# Shaping a minibinder for a Penicillium Kp4 domain protein

The target is a killer toxin Kp4 domain-containing protein from Penicillium.

Target sequence: MRLTSLPFIASVIIASVAAKGINCEGSSECPFCHPQTSLKALQQACQAVPDNQQYYNGQHICCTACDAISDEEYSVCAFVQNTKGGAPGHSIKAAIQQIVDHKCGLCGSSPLYNNDVSEGELTVNVVDYTSCDEAICA

Starting binder sequence: LKFEKIKKGKFYYTEAKDDKDNTYYFIGPYKDEDTDDYYVYAYKYNKKTKTVTMKKVDIKSPDELTEEKMEKLIKELN

Here is the predicted structure of the unmutated complex.
């Protein structure tokens, strides 16, 4: 009688990647934009964003000046990322308020859907100077 | 930690770096025009995670921002 060994099946368990929620990530320039003033100024500039206006990935929505400590001036802008079809103005304004409430100081991202920034996020970050400071860009 | 005073554009600030990719900034002190007090912004920036943590710190005078005080603030940022 032959003893046959049972086939060994090795199961590979892939650990799930945790969803990234609200965060304070941003440019290394963020500390130099007087963040309490700049974040509130950004939020004020964004108040006029129409609730039903759609904004698309990478589009600067509303901006404020950054008093950068370099010889170049910067702006702080809100824009969406990772969305499948953009986001409406009411969601953008609510997400900005979440960054304010999270006390990031200035820069950060708030998820728009499912508490996961990879499914769409509102980002506030330092960008190169824009002509729409203290205003809606489009 | 070594605290270095840096000029960057129009600002003077104090900087320190640790061995965990953190840079700490102490920006100010600024005078609060509504009070007799001053304040400073204390930042932690991690270049790997790109995480910015900030704390606004009220102080009685610019001289209160000693290296000992800054070390305490760094612990509070961590």
């Amino acid at each position: 009688m032959r003893l046959t060994s049972l086939p060994f099946i090795a199961s590979v368990i892939i650990a799930s990647v945790a969803a990234k929620g609200i965060n304070c990530e941003g440019s290394s320039e963020c500390p130099f934009c007087h963040p309490q003033t700049s974040l509130k100024a950004l939020q004020q500039a964004c108040q006029a964003v129409p609730d039903n206006q759609q904004y698309y990935n990478g589009q600067h929505i509303c901006c404020t000046a950054c008093d950068a400590i370099s010889d170049e001036e910067y702006s702080v802008c809100a824009f969406v990322q990772n969305t499948k079809g953009g986001a409406p103005g009411h969601s953008i304004k609510a997400a900005i308020q979440q960054i304010v409430d999270h006390k990031c100081g200035l820069c950060g991202s708030s998820p728009l859907y499912n508490n996961d920034v990879s499914e769409g996020e509102l980002t506030v970050n330092v960008v190169d100077y824009t002509s729409c400071d203290e205003a809606i860009c489009a | 930690l070594k605290f270095e005073k840096i000029k960057k554009g129009k600002f003077y600030y104090t900087e320190a770096k640790d061995d965990k990719d953190n840079t700490y900034y102490f920006i100010g002190p600024y005078k609060d025009e509504d009070t007799d007090d001053y304040y400073v912004y204390a930042y932690k920036y991690n270049k790997k995670t790109k995480t910015v943590t900030m704390k606004k710190v009220d102080i009685k005078s610019p001289d209160e921002l000693t290296e000992e005080k800054m070390e305490k603030l760094i612990k509070e940022l961590n």

All structures and outcomes here are computed predictions, not measurements.

## The binder's strands and the loop at Lys10

The first candidate changes binder Lys10 to Asn in a loop, and Lys50 to Asn and Met54 to Lys in strand 6. The starting design has no reliable placement on the target, so none of its residues has known contacts. The trio is predicted to reduce affinity. It also lacks a reliable placement, leaving the cause unclear.

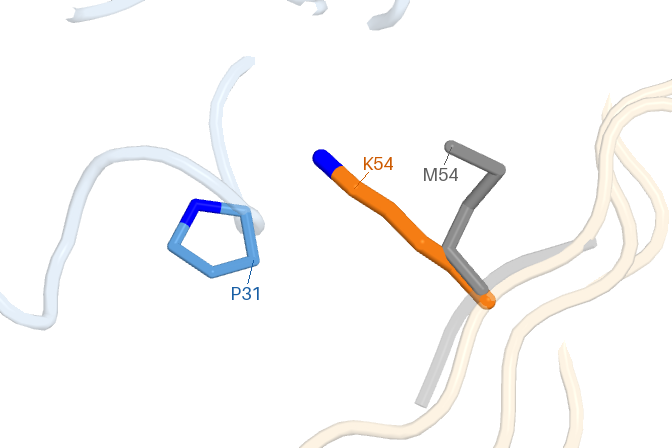
Met54 to Lys near target Pro31, with the old side chain in gray, the new one in orange and the target in blue. The close-ups each come from a single predicted structure, whose polar contacts are dashed; the text goes by what most predictions agree on, which may be fewer bonds.

Next come Tyr13 to Glu in strand 2 and Tyr45 to Arg in strand 5. In the model, the pair appears to disfavor binding relative to the start. Trading aromatic rings for charges may remove useful packing surface, though there are no dependable contacts to check.

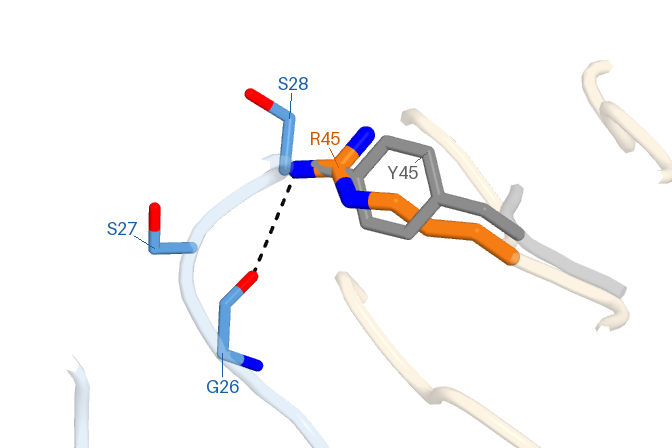
Tyr45 to Arg beside target Gly26, Ser27 and Ser28.

The same strands receive Phe11 to Tyr, which adds a hydroxyl, and Tyr45 to Ile, which swaps a ring for a branched hydrocarbon. What follows for predicted binding is impairment. Keeping both sites largely hydrophobic is apparently not enough.

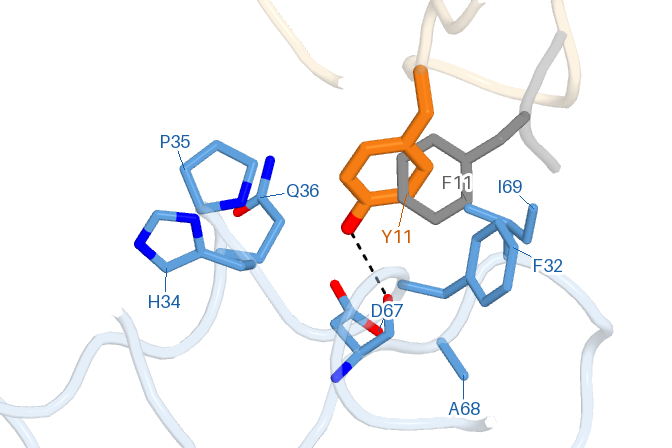
Phe11 to Tyr among target Phe32, His34 and Ile69.

Another candidate combines Phe11 to Asp with Lys50 to Asn and Met54 to Lys. The computed verdict is destabilizing for binding. The two strand 6 substitutions have now shared in two setbacks, but neither has been tested alone.

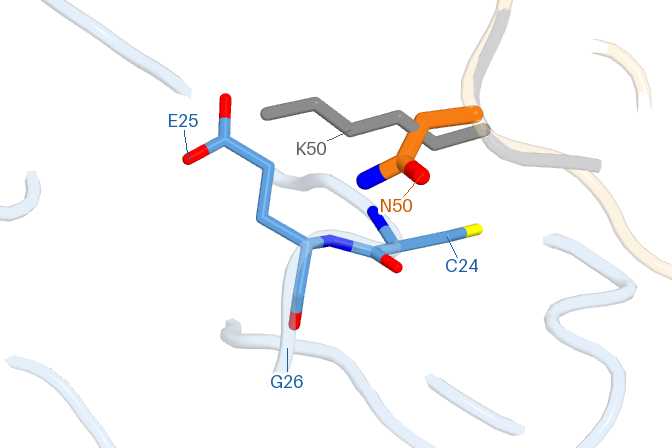
Lys50 to Asn near target Cys24, Glu25 and Gly26.

Lys10 to Val comes with Phe11 to Arg and, in strand 3, Tyr25 to Arg. This variant is expected to have lower affinity than the start. Once more, replacing rings with charges may cost packing surface.

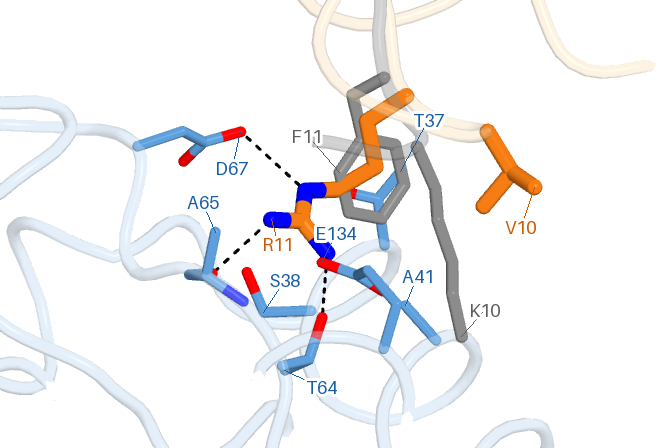
Phe11 to Arg and Lys10 to Val, with target Thr37, Thr64 and Asp67.

Tyr13 to Gln and Tyr45 to Asn introduce neutral amides, while Lys50 to Arg preserves a positive charge. Together they appear to disfavor modelled binding. Both charged and neutral replacements of these tyrosines have fared poorly, hinting that at least one ring matters.

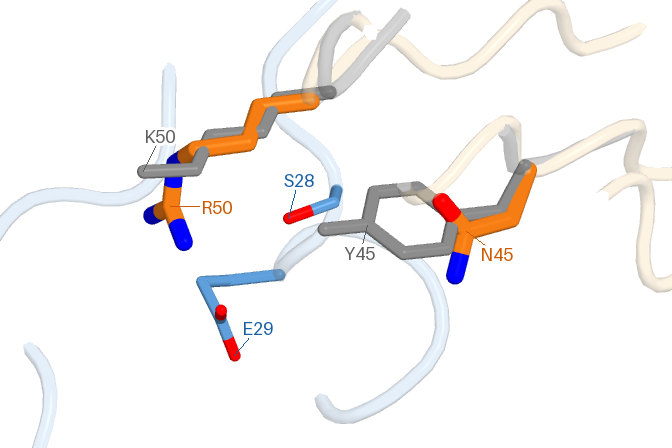
Lys50 to Arg and Tyr45 to Asn near target Ser28 and Glu29.

The binder is next changed by Tyr25 to Ile and Lys50 to Tyr, removing a ring from strand 3 and adding one to strand 6. There is essentially no net effect on predicted binding. The placement remains uncertain, and neither substitution is kept.

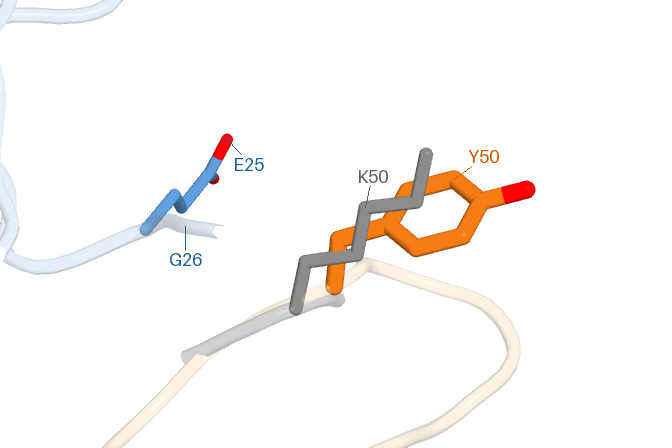
Lys50 to Tyr beside target Glu25 and Gly26.

Gly9 to Ser and Lys10 to Gln alter the loop, alongside Tyr41 to Gln in strand 5. The prediction is that they destabilize binding. Reduced loop flexibility or the missing ring could be responsible, but no contacts settle it.

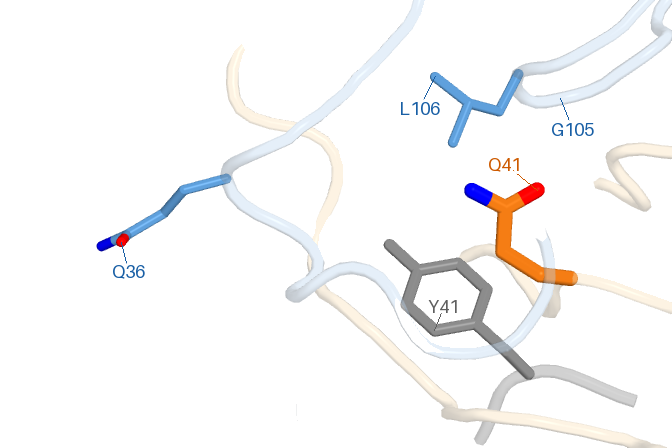
Tyr41 to Gln near target Gln36, Gly105 and Leu106.

Lys8 to Ile in strand 1 is paired with Phe11 to Leu. The change is predicted to be about affinity-neutral. This candidate does take up a definite position, with both new side chains against target Ile69 and binder Ile8 also against target Ser70. The hydrophobic match with Ile69 looks sensible, but brings no clear gain and is not carried forward.

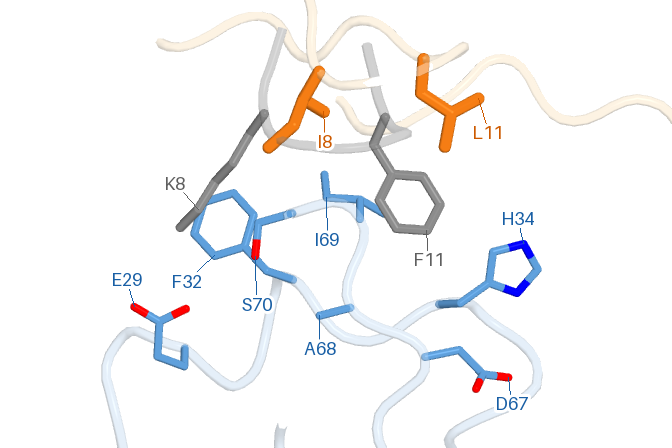
Lys8 to Ile and Phe11 to Leu around target Phe32, Ile69 and Ser70.

Lys10 to Val and Tyr45 to Thr both introduce short, branched side chains. The pair appears to disfavor binding in the model, with no trustworthy contacts to say why. The starting sequence is still the best design so far.

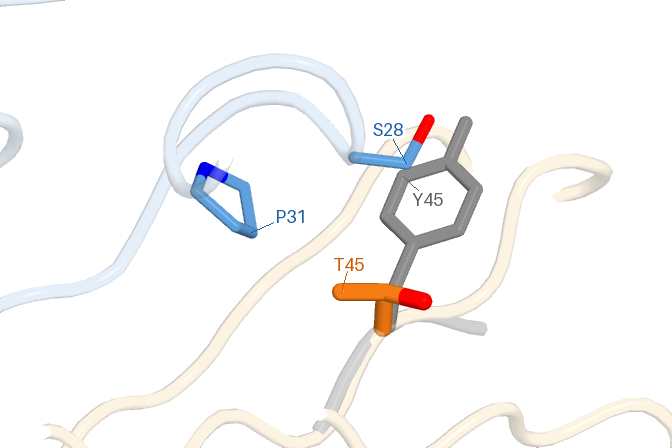
Tyr45 to Thr near target Ser28 and Pro31.

## Strands 5 and 6 and the target's cysteine-rich loops

The next candidate carries Tyr43 to Asn in strand 5, with Thr51 to Ile and Met54 to Gln in strand 6. What follows is a large enhancement of predicted binding, and all three substitutions pass into the best design so far.

Binder Asn43 now rests against target Pro31, and binder Ile51 against target Glu25. Binder Gln54 makes backbone-to-backbone hydrogen bonds with target Cys24 and Gly105, lies against that glycine, and also hydrogen-bonds to the backbone of target Leu106. Glutamine has roughly methionine's reach but ends in an amide that both donates and accepts hydrogen bonds, which plausibly suits exposed loop backbone. Still, the credit belongs to the three together.

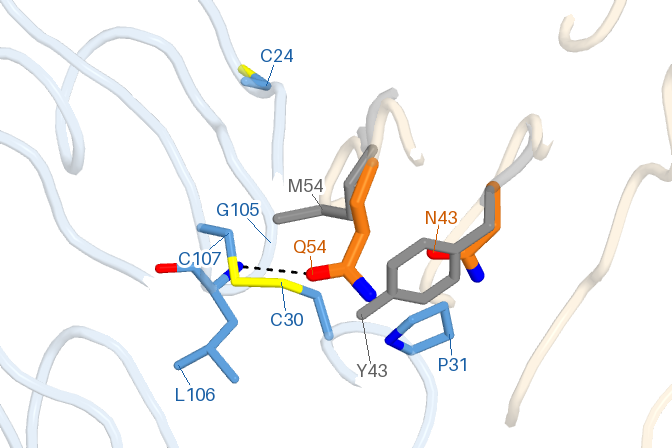
Met54 to Gln and Tyr43 to Asn among target Cys24, Pro31, Gly105 and Leu106.

On this new background come Tyr45 to Lys and Lys56 to Glu. The tyrosine sits against target Ser28, and binder Lys56 pairs its backbone with that of target Lys103. The computed verdict is strongly destabilizing for binding. The binder no longer has a dependable position, so the cause is uncertain, though every candidate replacing Tyr45 has lost ground.

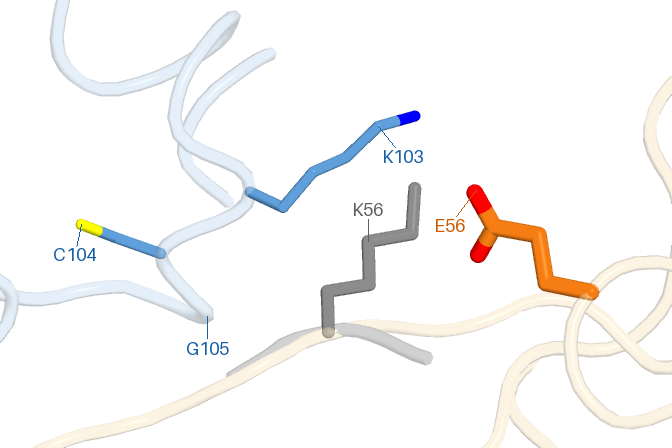
Lys56 to Glu beside target Lys103, Cys104 and Gly105.

Asn43 to Tyr restores the original residue at the contact with target Pro31, while Leu65 to Phe alters a loop residue with no consistent target partner. The variant is predicted to reduce affinity sharply, and it cannot be placed reliably. Tyrosine may be too bulky beside the proline, although Phe65 could instead disturb the binder's own fold.

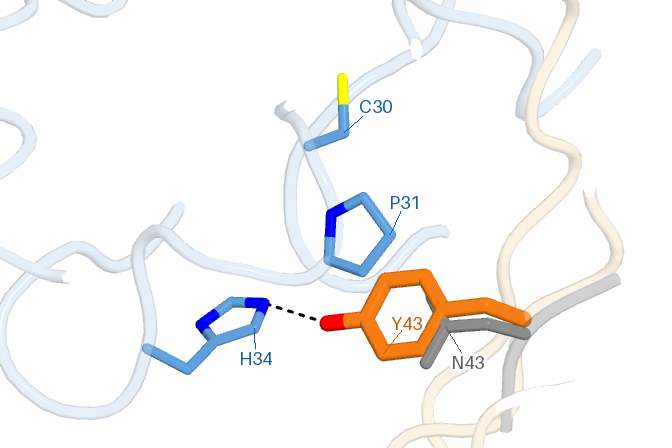
Asn43 to Tyr near target Cys30, Pro31 and His34.

Asn43 to His and Lys56 to Glu change the residues that meet target Pro31 and Lys103, respectively. Together they appear to strongly disfavor modelled binding. Both retain those contacts, and Glu56 even adds packing against the lysine.

The losses lie elsewhere. Binder Asp34 gives up a salt bridge to target Lys40, and binder Thr53 leaves target Cys24. Binder Gln54 loses its backbone bond to target Gly105, while gaining a hydrogen bond to the backbone of target Cys107. A ring at position 43, or the reversed charge at 56, may shift how the binder sits.

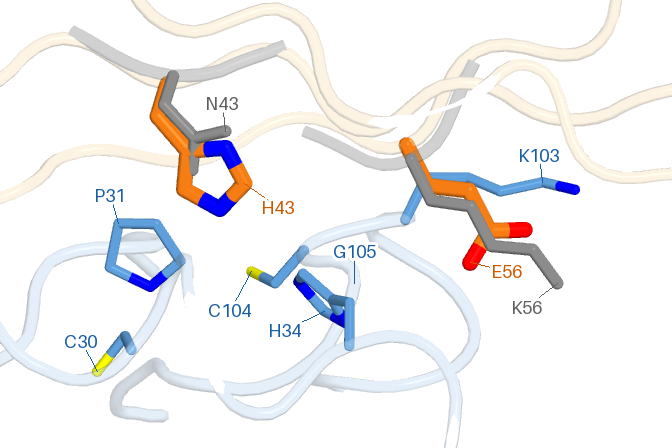
Lys56 to Glu and Asn43 to His, with target Pro31, His34 and Lys103.

## Strand 6 along target Cys24 and Lys103

Strand 6 is changed by Thr53 to Ile and Lys56 to Leu. The threonine leans on target Cys24, and the lysine shares a backbone hydrogen bond with target Lys103. What follows for predicted binding is enhancement, making this the best design so far.

Binder Leu56 keeps the backbone bond and adds packing against target Lys103, whereas binder Ile53 only grazes target Cys24 and Glu25. Leucine may suit the hydrocarbon stem of the target lysine while removing repulsion between like charges. Isoleucine favors strands and could help indirectly, so the two contributions cannot be separated.

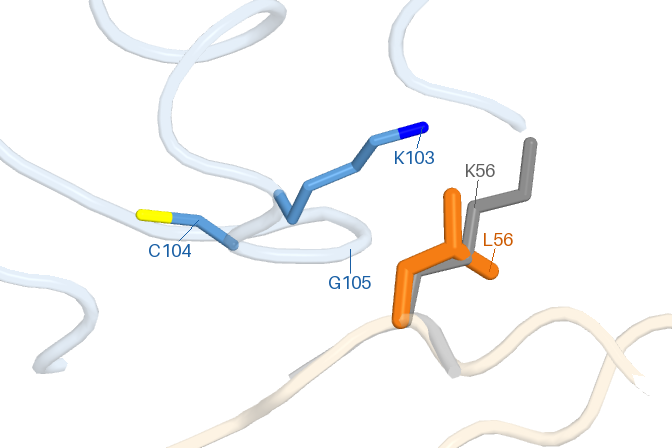
Lys56 to Leu beside target Lys103, Cys104 and Gly105.

Tyr39 to Glu, Gln54 to Tyr and Leu56 to Glu are then tried together. Beforehand, Tyr39 in strand 5 just brushes target Pro35, Gln54 hydrogen-bonds to the backbones of target Cys24, Cys30, Leu106 and Cys107, and Leu56 lies along target Lys103. The predicted verdict is severely destabilizing for binding, and no reliable placement survives. Tyrosine probably cannot reproduce the glutamine's network, though either new glutamate may also hurt.

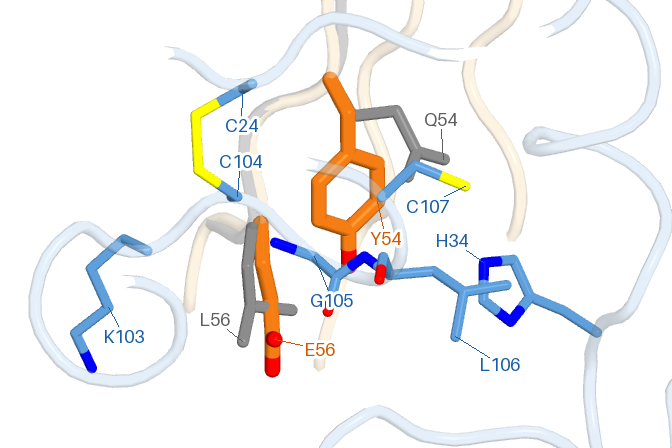
Gln54 to Tyr and Leu56 to Glu among target Cys24, Lys103, Leu106 and Cys107.

## The interface as a whole

The best design overall carries Tyr43 to Asn, Thr51 to Ile, Thr53 to Ile, Met54 to Gln and Lys56 to Leu. It is predicted to bind far better than the start, with a confidently modelled interface.

Final binder sequence: LKFEKIKKGKFYYTEAKDDKDNTYYFIGPYKDEDTDDYYVYANKYNKKTKIVIQKLVDIKSPDELTEEKMEKLIKELN

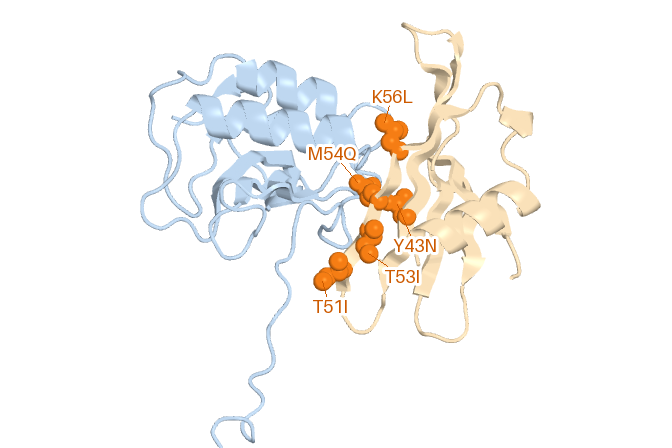
The final complex, with the target in pale blue, the binder in pale orange and the side chains that differ from the start as orange spheres.

The predictions favor a binder strand that hydrogen-bonds to the target's loops. The backbones of binder Val52, Gln54 and Leu56 pair with target Gly26, Cys24 and Lys103, respectively. Along that strand, the favored combination has a long, neutral amide at 54 to reach more target backbone, and hydrophobic side chains at 51, 53 and 56. Nearby, a compact asparagine at 43 meets target Pro31.

Aromatic and hydrophobic residues supply much of the remaining contact. Binder Phe11, Tyr13, Tyr25 and Ile27 gather around target Phe32, while binder Tyr30, Tyr41 and Tyr45 meet target Pro35, His34 and Ser28, respectively. Salt bridges join binder Lys10 to target Asp67 and binder Asp58 to target Lys103.

The predictions discourage swapping those aromatics for polar or charged residues, replacing Tyr45, putting a ring at 43, or using lysine or tyrosine at 54. Glutamate at 56 appears only in candidates that fare far worse, despite the positive target lysine beside it. Because every substitution was tested in company, these preferences are inferences from combinations.